Designing a minibinder against a Streptomyces STAS domain protein

The target is a STAS domain-containing protein from Streptomyces. Its site comprises the N-terminal strand, the loop and helix that follow, and a nearby loop.

Target sequence: MLLVVRGHADQAAMDVLSDVIWQHTAGYRPTVLVDLRDVESIDRRALDPLLHAALRLYTSGGNIGLIAPSEPVRDVVARTGTAPLLPAYDDADCALKDLAERSPAHRR

Starting binder, 90 residues: MSKEEEVLKELEELFKEYGIDFDALRKFLEELFEKNPDKRQPYMIILDKSIPPDEVELKIISPGGSAGMVTFRVKPEVAEKIVDILSKLN

Here is the predicted structure of the unmutated complex.
């Protein structure tokens, strides 16, 4: 599942993103890719909905990756100590290969 | 012509070209512009459940949720055109 995001990522926006992930992954073990290439910045507190979605995916055998996050966005993730939960990739192909190797369901 | 008026006109022409009803998006954007004088660019999510998709879901969310959101199911090229036009807003 690929989500392409544009514009400013405030709290309300990230709540909607988290709800979209929830609505489309219930009872399924997906790899979720969030393309942030065109997101200039993110509010630090706006990261919480995305982290909750990541934790839910990991506990259900899925996973999540960020595609091409900007330097300001990468800095916010790094400063919160949450980079291991939100791995970043340059493109979707790299993300799919790496996340497939990491998936708990795939390890079998 | 203001940037807002230019964007509305471009979207109306696009929607007419593809036979999509523009009234919901027009009302949403007019409320968005009224409530957000300084930063008017919406947050946009394109949901692609497969690669490649036949159609995508495009969600357009107002800054801070101030005017709510609208959702379209369209072909990927239409979604990208809508996003490109809306990205002209500041």
């Amino acid at each position: 599942m690929l989500l392409v995001v544009r514009g400013h990522a405030d709290q309300a926006a990230m709540d909607v993103l988290s709800d979209v992930i929830w609505q489309h992954t219930a009872g399924y073990r997906p790899t979720v890719l969030v393309d942030l290439r065109d997101v200039e910045s993110i509010d630090r507190r706006a990261l919480d909905p995305l982290l909750h979605a990541a934790l839910r995916l990991y506990t259900s055998g899925g996973n999540i990756g960020l595609i091409a996050p900007s330097e300001p966005v990468r800095d916010v993730v790094a400063r919160t100590g949450t980079a291991p939960l939100l791995p970043a990739y340059d493109d979707a192909d790299c993300a799919l290969k790496d996340l497939a190797e990491r998936s708990p369901a795939h390890r079998r | 012509m203001s940037k807002e008026e230019e964007v509305l006109k471009e979207l109306e022409e696009l929607f007419k070209e593809y036979g999509i009803d523009f009234d919901a998006l027009r009302k949403f954007l007019e409320e968005l512009f009224e409530k957000n004088p300084d930063k008017r660019q919406p947050y946009m999510i394109i949901l692609d459940k497969s690669i490649p998709p036949d159609e995508v879901e495009l969600k357009i969310i107002s800054p801070g949720g101030s005017a709510g959101m609208v959702t379209f199911r369209v072909k990927p090229e239409v979604a990208e055109k809508i996003v490109d036009i809306l990205s002209k807003l500041n």

All structures and outcomes here come from computation, so the effects are plausible but unverified. Each variant mutates the parent, the best binder so far.

What does Leu47Lys, in the binder's first strand, do?

Prediction: It is severely damaging. Leu47 rests against target Met1, Leu3 and His24, whereas the variant cannot be placed reliably. A charge probably suits this largely nonpolar patch poorly.

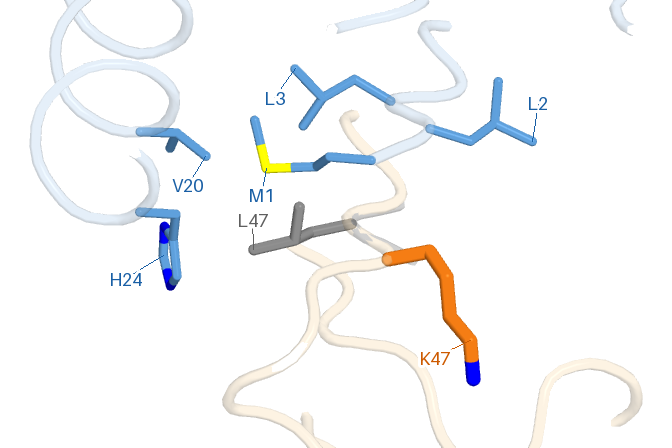
Leu47Lys overlaid on the parent's pose near target Met1, Leu3 and His24, with the old side chain gray, the new orange and the target blue. These views use one predicted model apiece and draw its polar contacts as dashes; a bond that most other predictions lack is treated as absent in the text.

What follows from Leu47Ile with the loop mutation Pro63Ala?

Prediction: Modelled affinity increases, and this becomes the parent. The pose shifts: Ile47 packs against target Val4 and forms a backbone hydrogen bond with it, while binder Tyr43 pairs with target His8. The strand appears to slip by one residue, turning binder Met44 and Ile46 toward the target helix. Position 63 only grazes target Asp10 either way, but neither mutation is isolated.

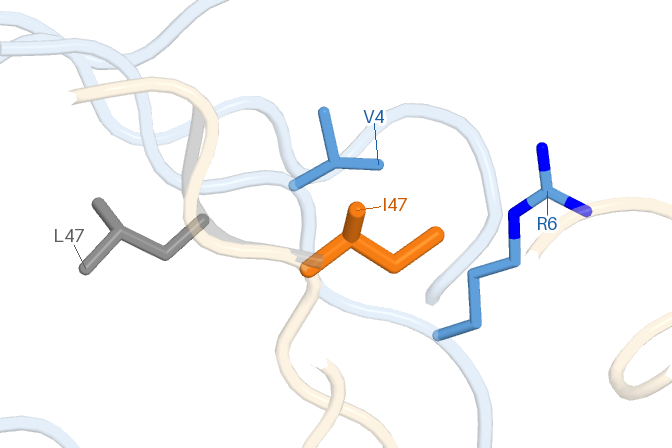
Leu47Ile near target Val4 and Arg6, with the old binder overlaid on the new pose.

How does Ile46Val, in the first strand, fare?

Prediction: Computed affinity decreases. Ile46 touches target Val16 and Leu17; valine keeps Leu17 and reaches Leu3 but loses Val16. The shorter side chain may underfill the space between strand and helix.

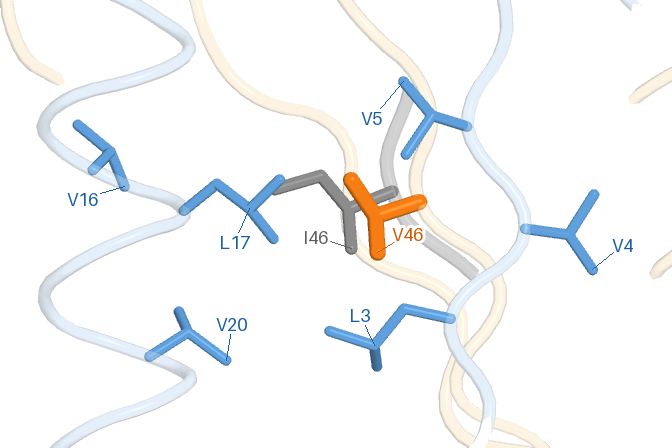
Ile46Val among target Leu3, Val16 and Leu17.

What about Tyr43Thr and Asp48Gln, along the same strand?

Prediction: Expected affinity drops sharply. Thr43 still bonds to target His8, but the backbone pairing there is lost. Gln48 leaves target Leu3 and His24 to pair with Leu2, and binder Met44 pairs with target Arg6. This resembles the starting alignment, apparently a less favorable one.

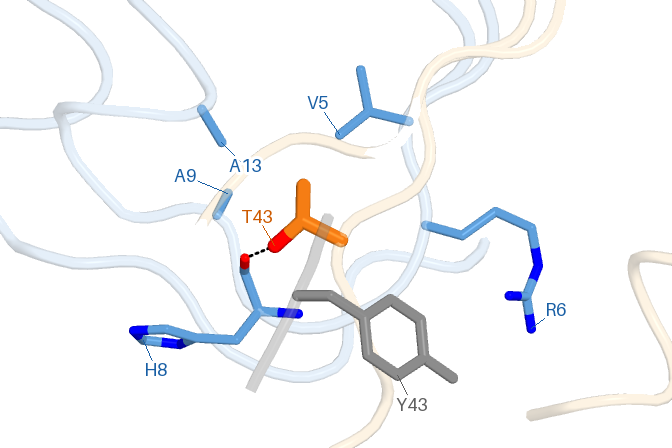
Tyr43Thr near target His8 and Ala13.

What does Ser50Asn do in the loop after that strand?

Prediction: It is advantageous and is carried forward. Asn50 keeps serine's contact with target Met1 and adds a hydrogen bond to the target's Leu2 backbone. The longer amide may secure the strand's end, although binder Lys49 stops packing against Leu2.

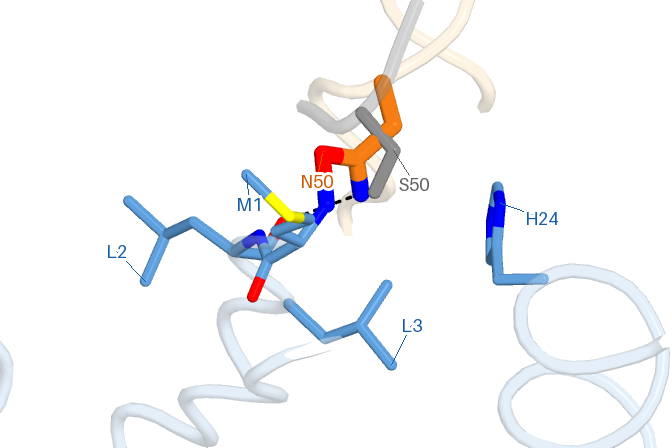
Ser50Asn beside target Met1 and Leu2.

How do Ile45Tyr in the first strand and Val83Glu in the third helix combine?

Prediction: They are highly damaging. Glu83 gains a salt bridge to target Arg6, but Tyr45 merely lies against that arginine, losing isoleucine's backbone bond, and the pose moves. The new charge pair seemingly cannot offset disturbed strand pairing.

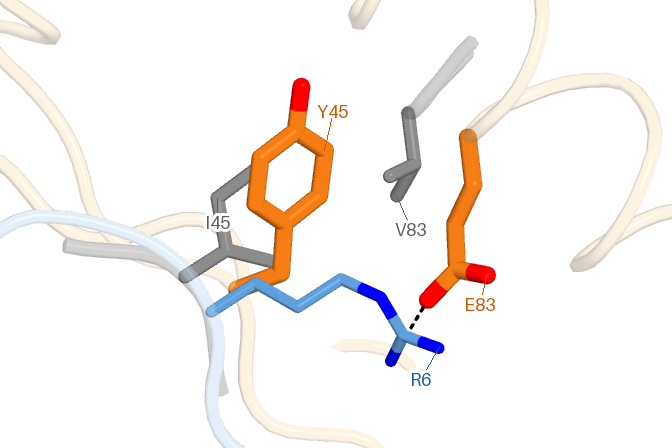
Ile45Tyr and Val83Glu around target Arg6.

What happens with Met44Glu and Ile47Phe?

Prediction: Modelled affinity falls steeply, and no dependable pose emerges. Met44 nestles among target Val5, His8, Ala9, Ala13 and Met14, where a buried carboxylate would probably be costly. Phenylalanine may also fit poorly where Ile47 meets target Val4.

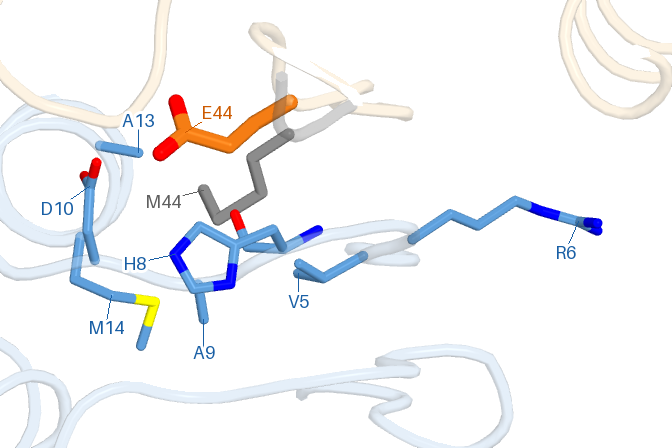
Met44Glu overlaid on the parent's pose near target Val5, Ala13 and Met14.

What is the effect of Ile61Leu, in the second strand?

Prediction: The computed loss of affinity is large. Both isomers touch target Ala13 and Val16, though binder Met69 loses target Val16 and binder Gln41 loses target Gly7. Isoleucine's beta branch, a fork next to the backbone that favors strands, may help hold the sheet in shape.

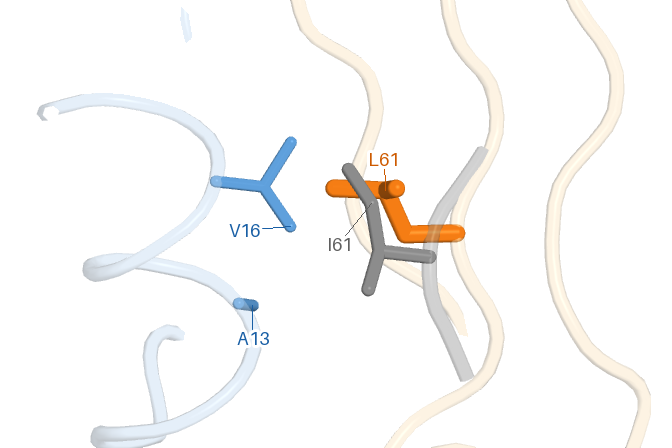
Ile61Leu against target Ala13 and Val16.

How does Ile47Pro with Ile61Thr fare?

Prediction: The pair is very damaging, leaving no credible complex. Proline lacks the backbone NH used in strand pairing, here with target Val4, while threonine brings a hydroxyl to nonpolar target Ala13 and Val16. Either could contribute.

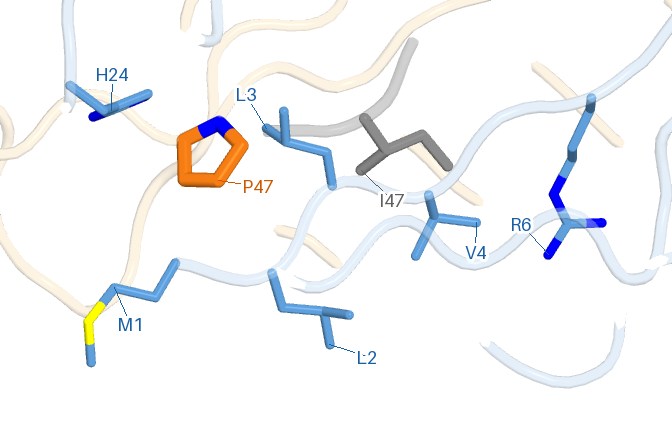
Ile47Pro overlaid on the parent's pose near target Leu3 and Val4.

What comes of Ile46Glu with Ala63Ser?

Prediction: Expected affinity decreases greatly, and the binder's placement becomes uncertain. A charge replacing Ile46 against target Val16 and Leu17 is the likelier cause, since Ala63 only brushes target Asp10.

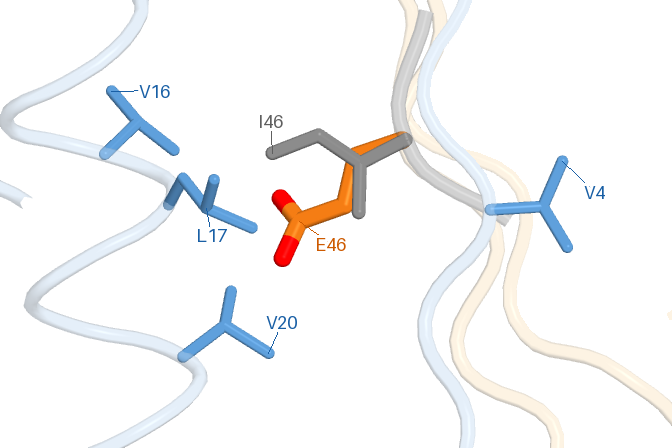
Ile46Glu overlaid on the parent's pose near target Val16 and Leu17.

What do Met44Trp and Ile61Trp do together?

Prediction: They are strongly damaging, with no reliable pose. Both original side chains meet target Ala13, so two bulky rings probably crowd the same stretch of helix.

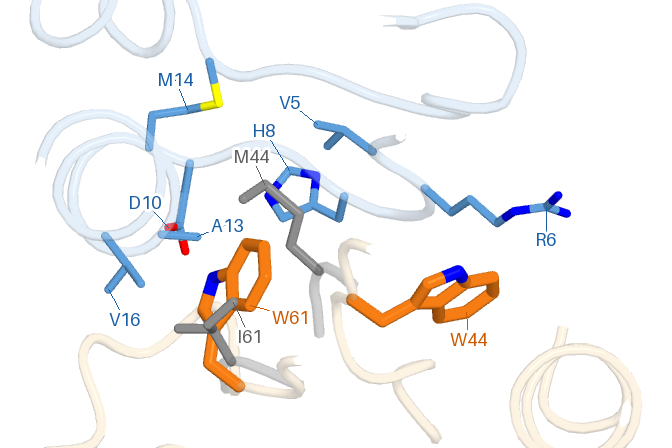
Met44Trp and Ile61Trp overlaid on the parent's pose near target Ala13, Met14 and Val16.

What does Val83Ser do?

Prediction: Modelled affinity decreases markedly. Serine trades valine's packing against target Arg6 for a hydrogen bond, while binder Ile47 stops packing on target Val4 and binder Gln41 leaves target Gly7. In this parent, the bond apparently does not repay the lost packing.

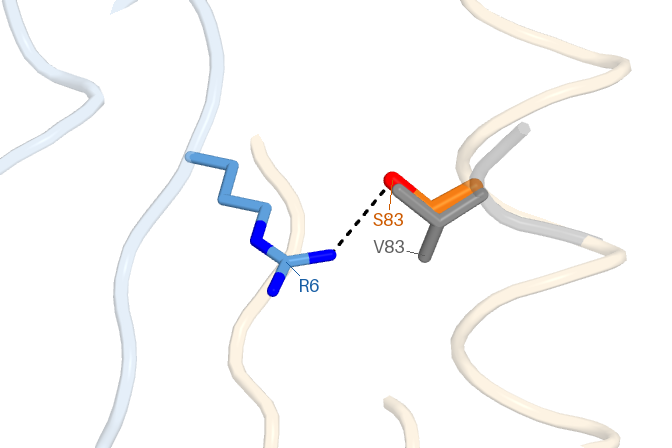
Val83Ser beside target Arg6.

How does Asn50Pro with Ile61Leu turn out?

Prediction: Computed affinity is far lower. Pro50 gives up target Met1 and Leu2, Leu61 keeps target Val16 but not Ala13, and the pose shifts. Ile61Leu is already damaging alone, so proline's share is unclear.

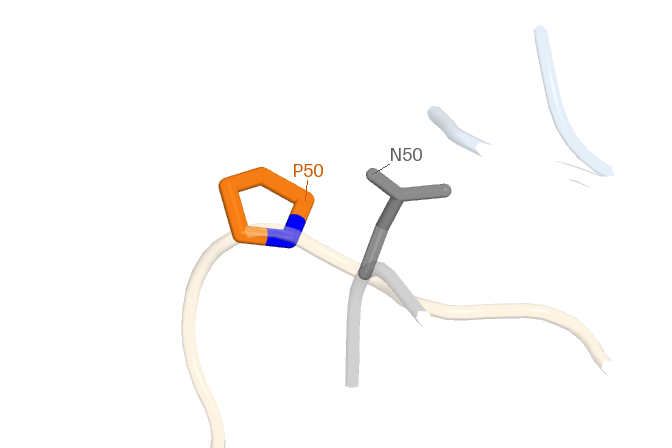
Asn50Pro, with the old binder overlaid on the new pose and no target residue near enough to draw.

What about Ile47Thr with the C-terminal Asn90Lys?

Prediction: The combination is heavily damaging. Thr47 loses the pairing with target Val4 and touches Leu3 in a shifted pose, while position 90 scarcely reaches target Glu40 either way. Threonine is beta-branched but polar, suggesting that branching alone is insufficient at 47.

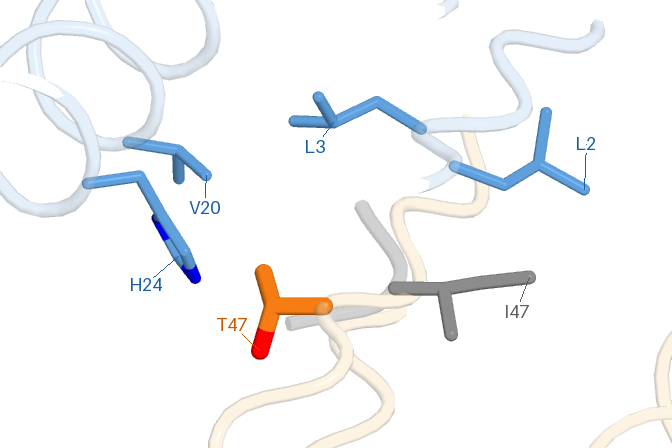
Ile47Thr near target Leu3 and His24, with the old binder overlaid on the new pose.

What follows from Ile47Tyr with Ile61Thr?

Prediction: Expected affinity takes a large fall. Tyr47 keeps the contacts with target Val4, but Thr61 loses target Ala13, and binder Asp48 leaves target His24 as the pose moves. Ring bulk, weaker helix packing or both may be responsible.

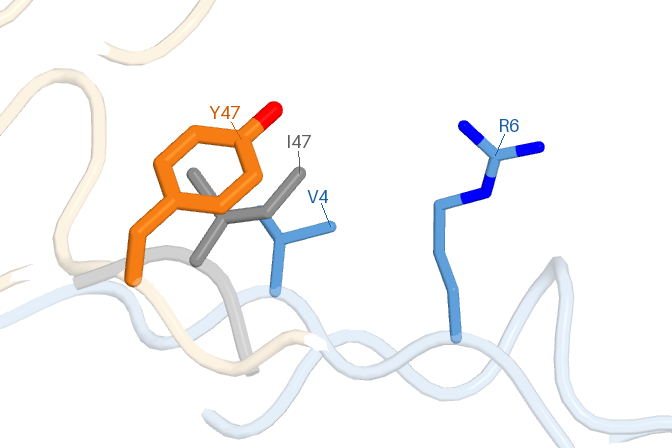
Ile47Tyr beside target Val4 and Arg6.

How does Ile47Leu fare?

Prediction: It is severely damaging. Leucine keeps both the backbone bond and the packing with target Val4, so the contacts offer no explanation. This reversal does support a role for Ile47 in the earlier gain, perhaps because it is both nonpolar and beta-branched.

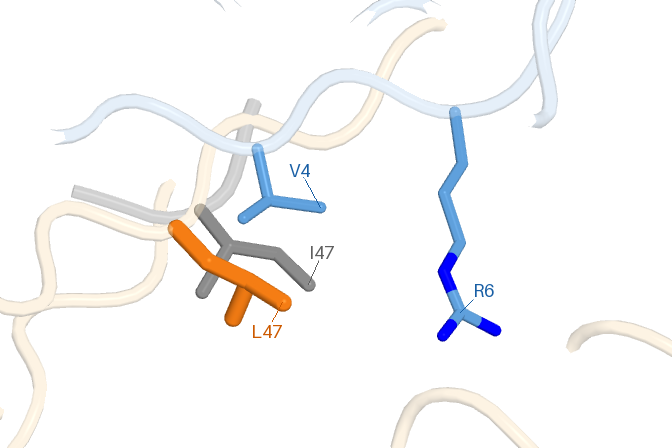
Ile47Leu beside target Val4 and Arg6.

What happens with Asp48Leu and Ile61Thr?

Prediction: Modelled affinity decreases substantially. Leu48 touches target Met1, Leu3 and His24 but lacks aspartate's hydrogen bond to His24, and binder Asn50 disengages. Thr61 keeps target Ala13 and Val16, though its polarity may suit them poorly. Neither effect is isolated.

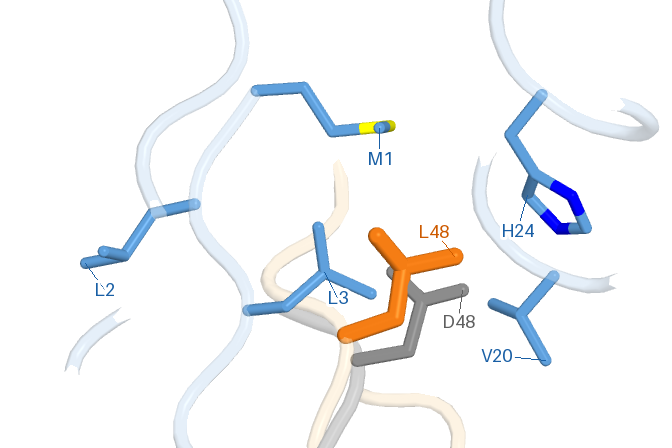
Asp48Leu among target Met1, Leu3 and His24.

What do Asp48Val and Val83Ser do together?

Prediction: Computed affinity increases, making this the parent. Val48 packs against target His24 without aspartate's hydrogen bond or Leu3 contact. Ser83 bonds to target Arg6, which also gains a salt bridge from binder Glu80. Binder Lys49 regains packing on target Leu2, while binder Asn50 lets go. Since Val83Ser alone is damaging, the gain probably depends on the strand-favoring Val48, by itself or in combination.

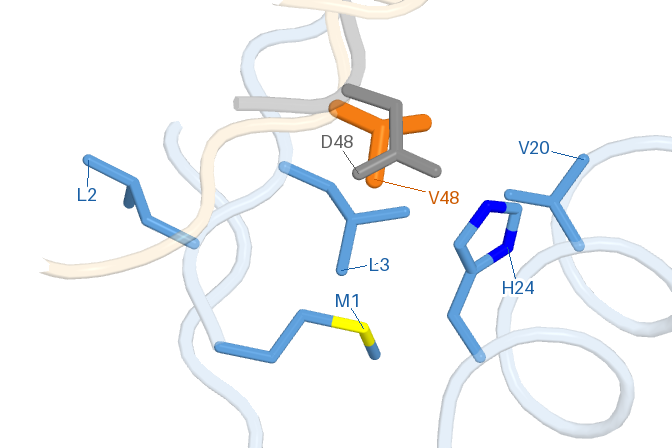
Asp48Val near target Leu3 and His24.

What is the effect of Val48Leu with Lys49Glu?

Prediction: The pair is highly damaging. Leu48 leaves target His24 and only skims Leu2 and Leu3. Glu49 bonds to His24 but abandons lysine's backbone pairing with target Leu2 and packing on Leu2 and Val4, suggesting that the strand's end comes loose.

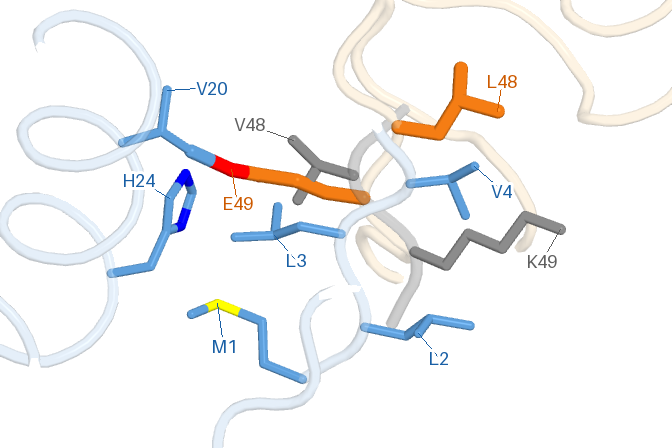
Val48Leu and Lys49Glu near target Leu2, Val4 and His24.

The best design carries Leu47Ile, Asp48Val, Ser50Asn, Pro63Ala and Val83Ser. Its predicted affinity is far higher than that of the starting binder, and its interface is modelled with confidence.

Final sequence: MSKEEEVLKELEELFKEYGIDFDALRKFLEELFEKNPDKRQPYMIIIVKNIPPDEVELKIISAGGSAGMVTFRVKPEVAEKISDILSKLN

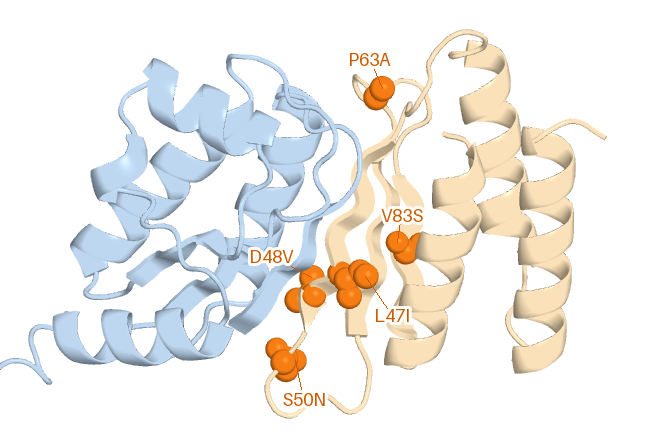
The final complex, with the target pale blue, the binder pale orange and side chains that differ from the start as orange spheres.

The predictions favor a binder that extends the target's sheet, with binder Tyr43, Ile45, Ile47 and Lys49 pairing through their backbones with target His8, Arg6, Val4 and Leu2. Toward the target helix, they favor medium-sized nonpolar side chains: Met44 by target Ala13 and Met14, Ile46 on Val16 and Leu17, Ile61 on Ala13 and Val16, and Val48 on His24. Polar groups fit at the edges, where binder Glu80 and Ser83 meet target Arg6, although serine is favored only alongside Val48.

The predictions argue against charges at binder positions 44, 46 and 47, against proline or added aromatic bulk in the contacting strands, and against shortening Ile46, though much of this evidence comes from paired mutations. At 47 and 61 they favor isoleucine specifically, with even leucine predicted to be very damaging.